# Fitting a helical minibinder to an acidic site on a DUF2190 protein

This site on a bacterial DUF2190 family protein mixes exposed carboxylates with small side chains such as alanine, valine and serine. That poses a chemical problem, because carboxylates are well hydrated and a binder has to compensate for any water it displaces. All structures and binding effects described here came from computation, not laboratory measurement.

Target sequence: MKNYIQPGNEIAWTNEDVTDAVAVASGDGVVAGSLFGVANGDIAVGDEGTLSLIGVFELAKVSAQAWTFGQKIYWVAADAEATSTAGSNKLIGVAVEAADNPSATGKVRLSAAFTV

Starting minibinder, 78 residues: QNPYANLSTAGILALIDAIKAFLRVVEAMGERARRNPRIQRTLRRYLRIVEFLIRRNSGVIRRKLLVVRRRIRRQLNQ

Modelled complex:
Amino acid sequence: MKNYIQPGNEIAWTNEDVTDAVAVASGDGVVAGSLFGVANGDIAVGDEGTLSLIGVFELAKVSAQAWTFGQKIYWVAADAEATSTAGSNKLIGVAVEAADNPSATGKVRLSAAFTV
Amino acid sequence: QNPYANLSTAGILALIDAIKAFLRVVEAMGERARRNPRIQRTLRRYLRIVEFLIRRNSGVIRRKLLVVRRRIRRQLNQ
């Protein structure tokens, strides 16, 4: 078999010019087209880095919002935060731990591994 | 002399939420917000508070403050 490339848990991604390209820090959530991943390291504008598409991550969350185990979690790109509010936000995974209202972070199992 | 020097984490999160609520209104106004001196004064006041808190915080709190600072700066007439 000559078409296998890699397991797909992680992908290379270039932080290239889009309308507000900004440096990405290790652990940041990144929307890349229809993918959502977590940066494995710091990725400067114009550089290539690696996104983790699978795993449980502690992400910044909308603070005035309680979460329950198994709740669907979405991404608010403007605030770089996870939320339980669907709206027009992209689904990124599920909460794997309850979170208080208020709280700064929540633990999310990414769903990107289910859609790739 | 900064009244925000002793905010708890919960207090900082509440302040961020209040600033975000204000920013949603300002952003909906579009370019007219740049011509409103009361809005510009409020944006500059929030910028000073946010920059103070950035210097005193780390981790996710600092990252939230940096996002809010960028949103404030985009709305300033400067």
């Amino acid at each position: 078999m000559k078409n296998y490339i890699q397991p797909g848990n992680e992908i290379a991604w270039t932080n290239e010019d889009v309308t507000d390209a900004v440096a990405v820090a290790s652990g940041d959530g990144v929307v890349a087209g229809s993918l959502f991943g977590v940066a494995n390291g710091d990725i400067a504008v114009g550089d290539e880095g690696t996104l983790s598409l699978i795993g449980v991550f502690e992400l910044a969350k909308v603070s005035a919002q309680a979460w329950t185990f198994g709740q669907k979690i979405y991404w608010v790109a403007a605030d770089a935060e996870a939320t339980s509010t669907a709206g027009s936000n992209k689904l990124i995974g599920v909460a794997v731990e309850a979170a208080d209202n208020p709280s700064a972070t929540g633990k999310v199992r990414l769903s990107a591994a289910f859609t790739v | 002399q900064n009244p925000y020097a002793n905010l708890s984490t919960a207090g900082i999160l509440a302040l961020i939420d209040a600033i975000k609520a204000f920013l949603r209104v300002v952003e909906a106004m579009g370019e007219r917000a740049r011509r409103n001196p009361r809005i510009q004064r409020t944006l500059r006041r929030y910028l000073r508070i946010v920059e103070f808190l950035i210097r005193r915080n780390s981790g996710v709190i600092r990252r939230k403050l940096l996002v809010v600072r960028r949103r404030i700066r985009r709305q300033l007439n400067q």

In the starting model, binder helix 1 placed Leu13 and Asp17 at target Ser63, and Lys20 at target Asp79 and Glu81. Binder helix 4 contributed Val60, Lys64, Val67, Arg70, Arg71 and Arg74. Each variant was built on the running best and compared with it.

## 1. R32A/P37R

Our calculations indicated that R32A/P37R was roughly neutral toward complex formation. Binder positions 32 (helix 2) and 37 (helix 3) had no lasting contact with the target before or after, which may explain the indifference. The starting design remained the running best.

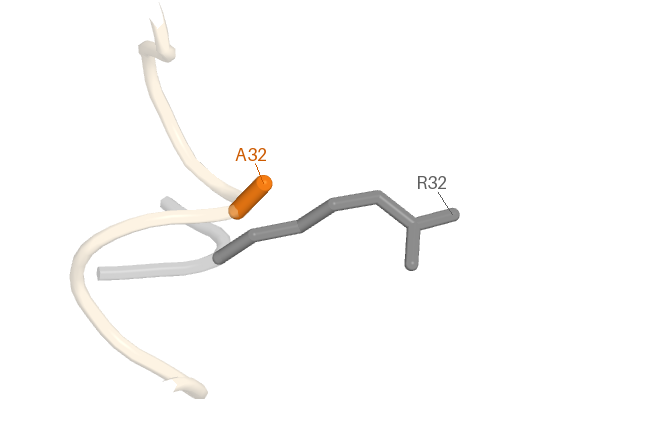
R32A, with the old side chain gray and the new one orange; target residues, blue in close-ups, are too distant to appear. Each close-up shows one of several predicted models, with close polar atoms joined by dashes; some don't hold up in repeat predictions, and the text doesn't count them.

## 2. V68Q

With V68Q in place, the binder was predicted to outbind the running best. Val68 on helix 4 had not engaged the target, whereas glutamine hydrogen-bonded to target Asp79. Its longer side chain ends in an amide, a natural donor for a carboxylate. Binder Val67 and Arg71 also gained packing against target Ala80 and Ala78, respectively. The edit was carried forward.

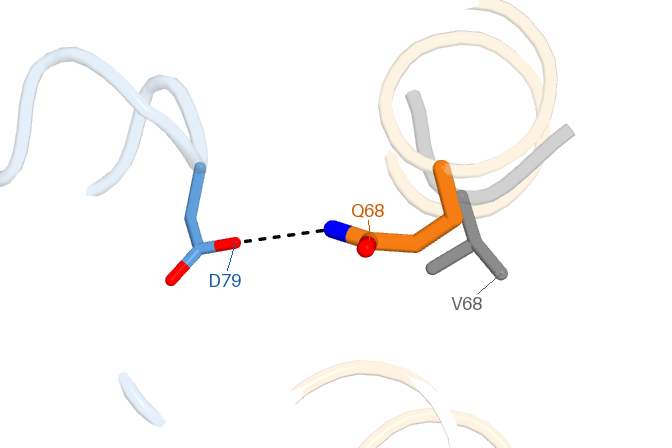
V68Q beside target Asp79.

## 3. F22A/Q68R

F22A/Q68R was expected to weaken the complex. Binder Arg68 replaced the glutamine's hydrogen bond with salt bridges to target Asp79 and Glu81, so the contacts do not explain the loss. Position 22 on binder helix 1 made no steady target contact either way, although removing its ring may have loosened the binder's fold. Neither edit was kept.

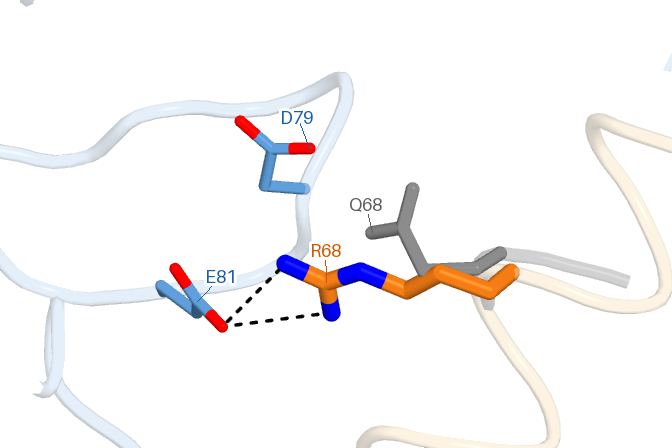
Q68R with target Asp79 and Glu81.

## 4. K20R/R63Y

K20R/R63Y, placed in the running best, seemed unfavorable to predicted binding. Binder Arg20 kept the lysine's contacts and added a salt bridge to target Asp79. On binder helix 4, Arg63 had only grazed target Asp28, while tyrosine lay against target Ala60 and Ala80 and hydrogen-bonded to the latter's backbone. Binder Val60 also reached target Ala104. The richer contacts left the setback unexplained, and the pair was dropped.

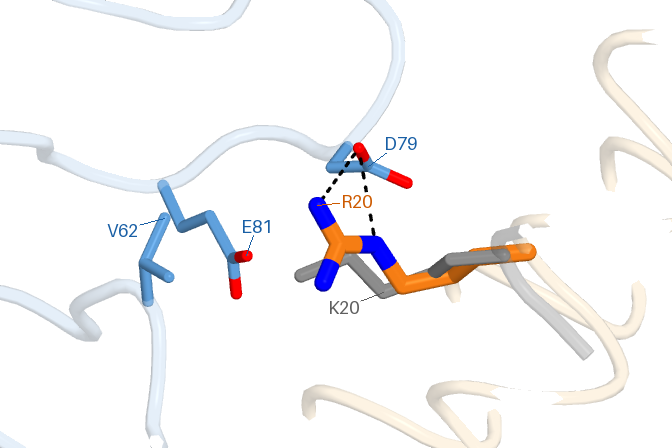
K20R with target Val62, Asp79 and Glu81.

## 5. D17W/V67R

With D17W/V67R, computed binding weakened sharply, and the binder could no longer be placed reliably. In the running best, Asp17 only brushed target Ser63 and Ala64, while Val67 rested on target Asp79 and Ala80. Either larger replacement may have crowded the interface, even though arginine suited the nearby charge. Both were discarded.

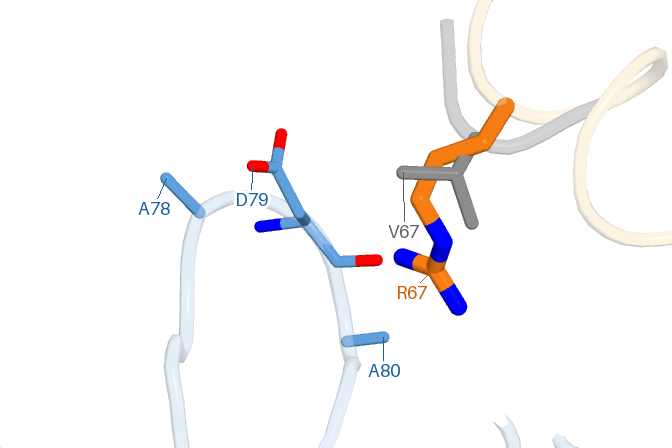
V67R with target Ala78, Asp79 and Ala80.

## 6. S58E

The calculations indicated that S58E made little difference to complex formation. Neither serine nor glutamate at this binder loop position held a target contact, so the added negative charge probably stayed clear of the acidic site. Serine was retained.

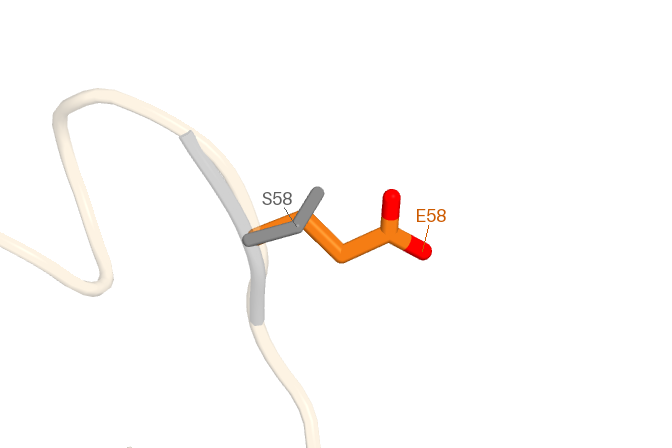
S58E, with no target residue near enough to draw.

## 7. K64Y

With K64Y in place, the modelled binder fell far short of the running best and had no dependable placement. Binder Lys64 had hydrogen-bonded to the backbone of target Lys61, paired with Glu81 and lain against Ala104. A rigid, neutral ring probably could not replace a flexible chain with a charged tip. Lysine stayed.

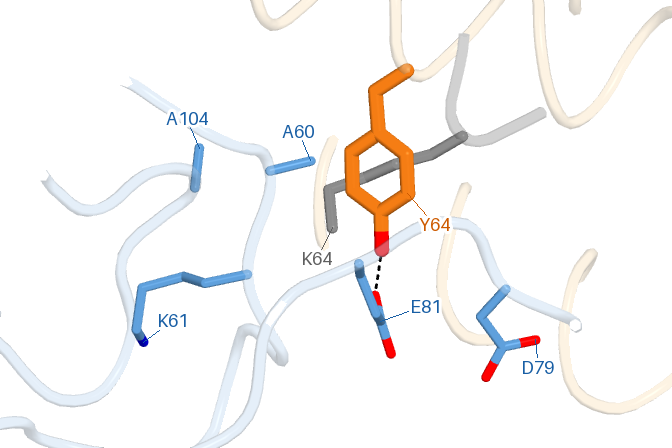
K64Y among target Ala60, Lys61, Asp79, Glu81 and Ala104.

## 8. L13H/D17T

L13H/D17T was expected to weaken the complex greatly, and its geometry became uncertain. Binder Leu13 had covered target Ser63 and Ala104, while binder Asp17 made only glancing contact. Losing leucine's nonpolar packing is a plausible cause, but neither edit was tested alone. The pair was rejected.

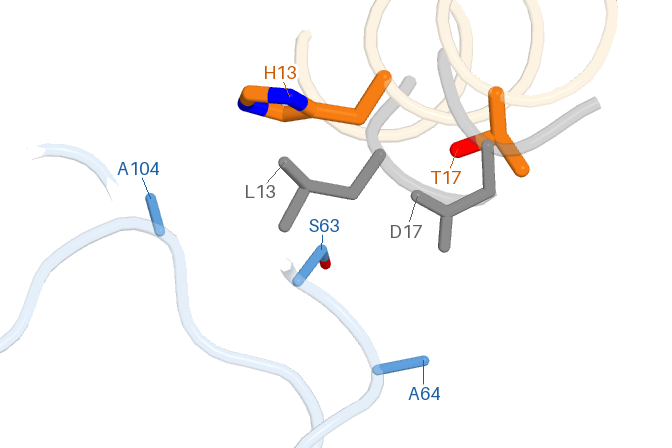
L13H/D17T with target Ser63, Ala64 and Ala104.

## 9. K20A/R70K

In the prediction, K20A/R70K seemed highly unfavorable to binding, leaving no trustworthy arrangement of the chains. Alanine removed the binder charge that had paired with target Glu81, along with the reach to Asp79. R70K altered the side chain lying against target Val22. The lost salt bridge is a tempting explanation, though either edit could have contributed. Neither was kept.

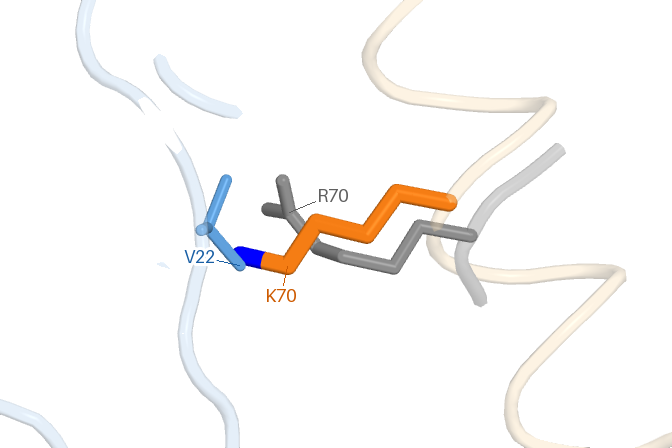
R70K beside target Val22.

## 10. K20D/V67I

With K20D/V67I, predicted binding dropped steeply and no convincing complex emerged. Aspartate put a negative charge where binder Lys20 had met target Asp79 and Glu81, probably causing repulsion. Isoleucine also added bulk where binder Val67 had met target Asp79 and Ala80, so the effects could not be separated. The running best stood.

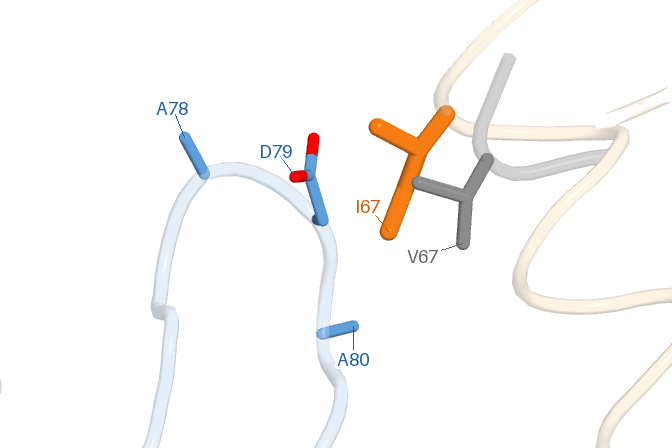
V67I with target Ala78, Asp79 and Ala80.

## 11. R63H/N77G

Our calculations indicated that R63H/N77G favored complex formation. Binder position 63 traded its marginal contact with target Asp28 for a hydrogen bond to the backbone of target Ala80. Binder loop position 77 had no steady contact in either form. The new bond may have helped, but tyrosine also reached that backbone in the unfavorable variant 4. Histidine's smaller size or the accompanying edits could account for the difference. Both edits were carried forward.

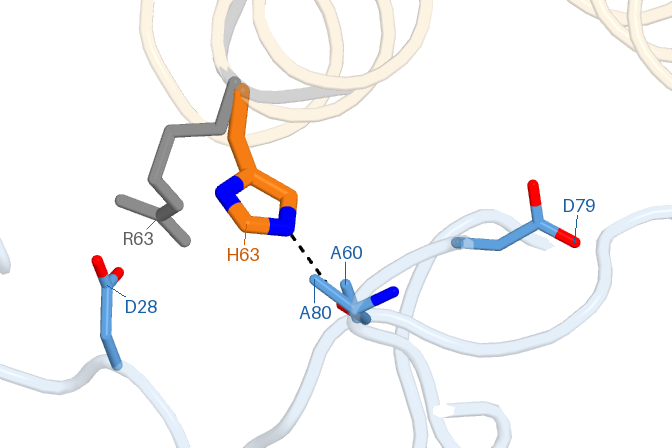
R63H with target Asp28, Ala60, Asp79 and Ala80.

## 12. N2S/R71K

With N2S/R71K in place, the binder was computed to outbind the running best. Binder Lys71 preserved the salt bridge to target Asp79 but lost arginine's packing against Ala78. Position 2, in a binder loop, engaged the target neither before nor after. The contacts offered no clear reason for the gain, and both edits were adopted together.

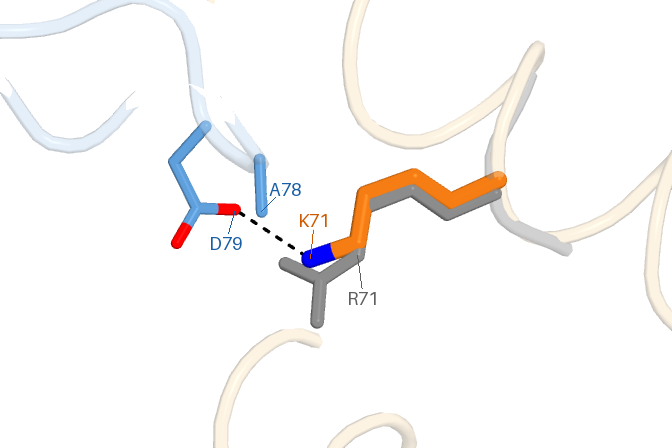
R71K with target Ala78 and Asp79.

## 13. K71Q

K71Q was expected to weaken the complex. Glutamine exchanged the salt bridge to target Asp79 for a hydrogen bond to the backbone of target Ala78. This single edit suggested that binder position 71 benefited from the positive charge that both arginine and lysine had supplied. Lysine was retained.

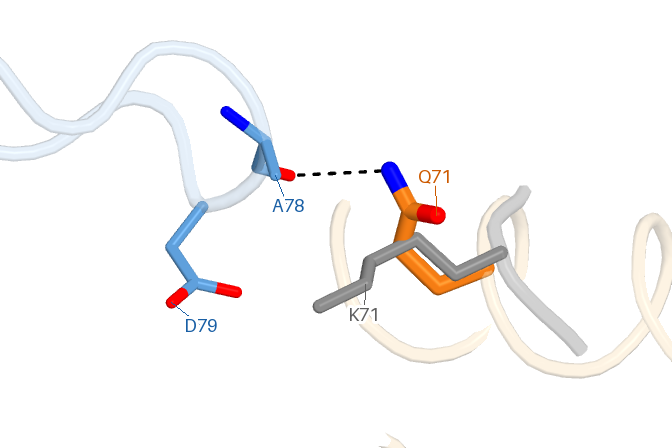
K71Q with target Ala78 and Asp79.

## 14. V67M

V67M, placed in the running best, seemed unfavorable to modelled binding. By now binder Val67 rested only on target Asp79, and methionine extended that contact to Ala80. The extra packing may not have repaid the cost of accommodating a longer, more flexible chain. Valine stayed.

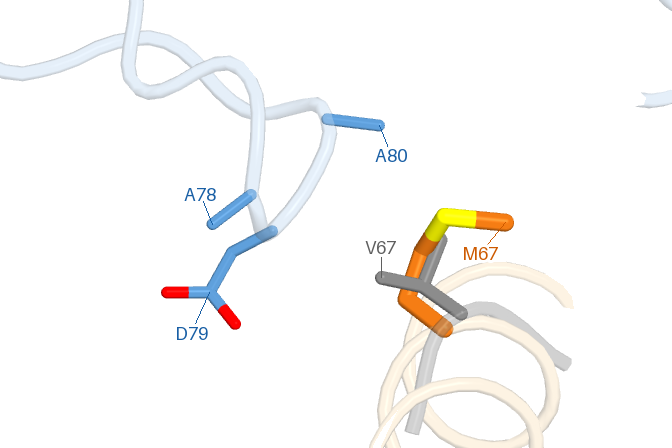
V67M with target Ala78, Asp79 and Ala80.

## 15. R74K

With R74K, predicted binding held about steady. Both side chains formed a salt bridge with target Asp20, suggesting that either cation could serve near this end of helix 4. The running best kept arginine.

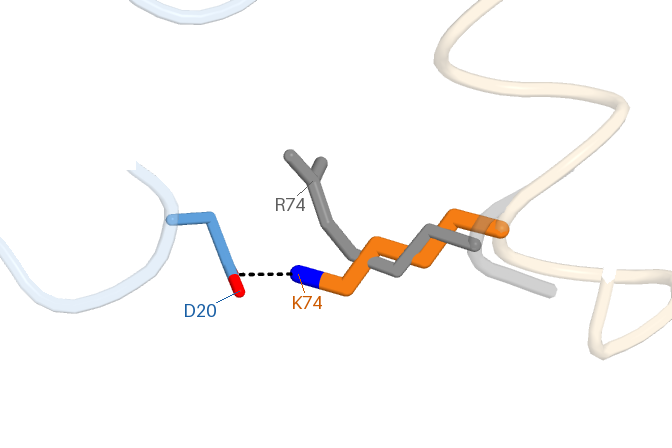
R74K beside target Asp20.

## 16. V60Y/K71F

The calculations indicated that V60Y/K71F strongly disfavored complex formation, leaving the binder's position unresolved. Binder Val60 had nestled against target Ala60, Ala104 and Thr105, where tyrosine may have been too large. Phenylalanine also removed the charge that paired with target Asp79. Either change could have hurt, and both were dropped.

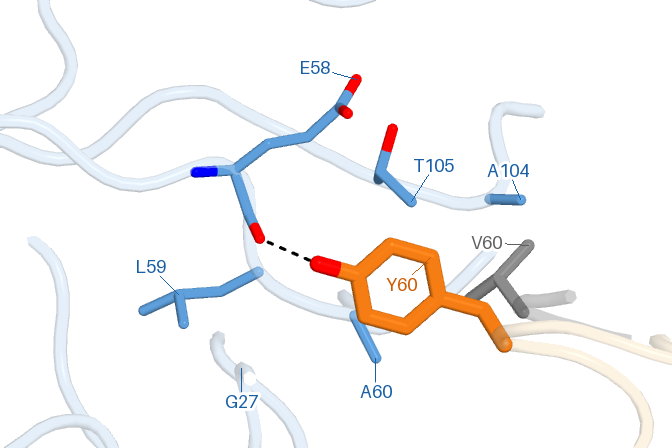
V60Y with nearby target residues, including Ala60, Ala104 and Thr105.

## 17. K64L

With K64L in place, the binder was predicted to underperform the running best by a wide margin. Leucine merely skimmed target Ala60, Asp79 and Glu81, losing lysine's backbone hydrogen bond, salt bridge and Ala104 packing. Together with K64Y, this suggested that the position needed a charged hydrogen-bond donor. The edit was rejected.

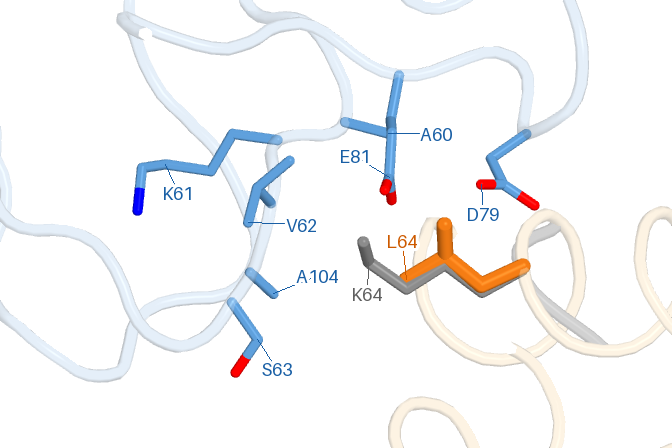
K64L with nearby target residues, including Lys61, Glu81 and Ala104.

## The resulting design

The overall best was variant 12, carrying N2S/R63H/V68Q/R71K/N77G. Its predicted binding was far better than that of the starting design, and its interface was modelled with confidence.

Final sequence: QSPYANLSTAGILALIDAIKAFLRVVEAMGERARRNPRIQRTLRRYLRIVEFLIRRNSGVIRHKLLVQRRKIRRQLGQ

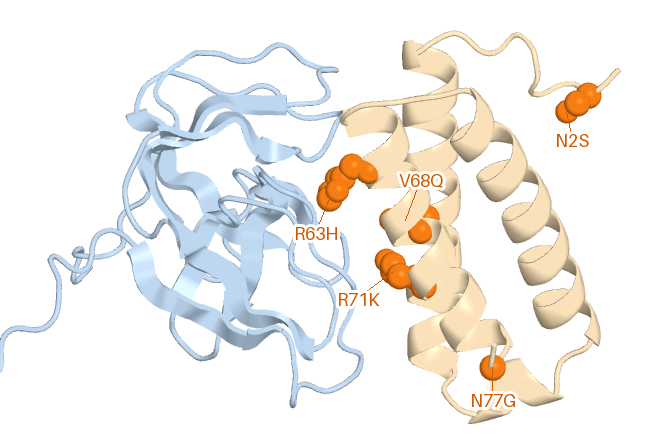
The whole final complex, with the target pale blue, the binder pale orange and side chains that differ from the start as orange spheres.

## What this target wants from a binder

The predictions favored cations facing the target's carboxylates: binder Lys20 and Lys64 at Glu81, Lys71 at Asp79, and arginine or lysine at position 74 for Asp20. Single edits supported Lys64 most strongly, followed by Lys71. Neutral hydrogen bonding was also favored, from binder Gln68 to target Asp79 and, less certainly, from binder His63 to the backbone of target Ala80.

For packing, the favored binder kept Leu13 against target Ser63, Arg70 against target Val22, and compact valines at positions 60 and 67. Every variant that enlarged either valine fared worse, although only V67M isolated the change.

The predictions argued against neutral replacements at binder positions 64 and 71 and, on the evidence of paired edits only, against replacing Leu13 or Lys20. Extra contacts alone were a poor guide, since variants with added salt bridges or packing still lost predicted affinity.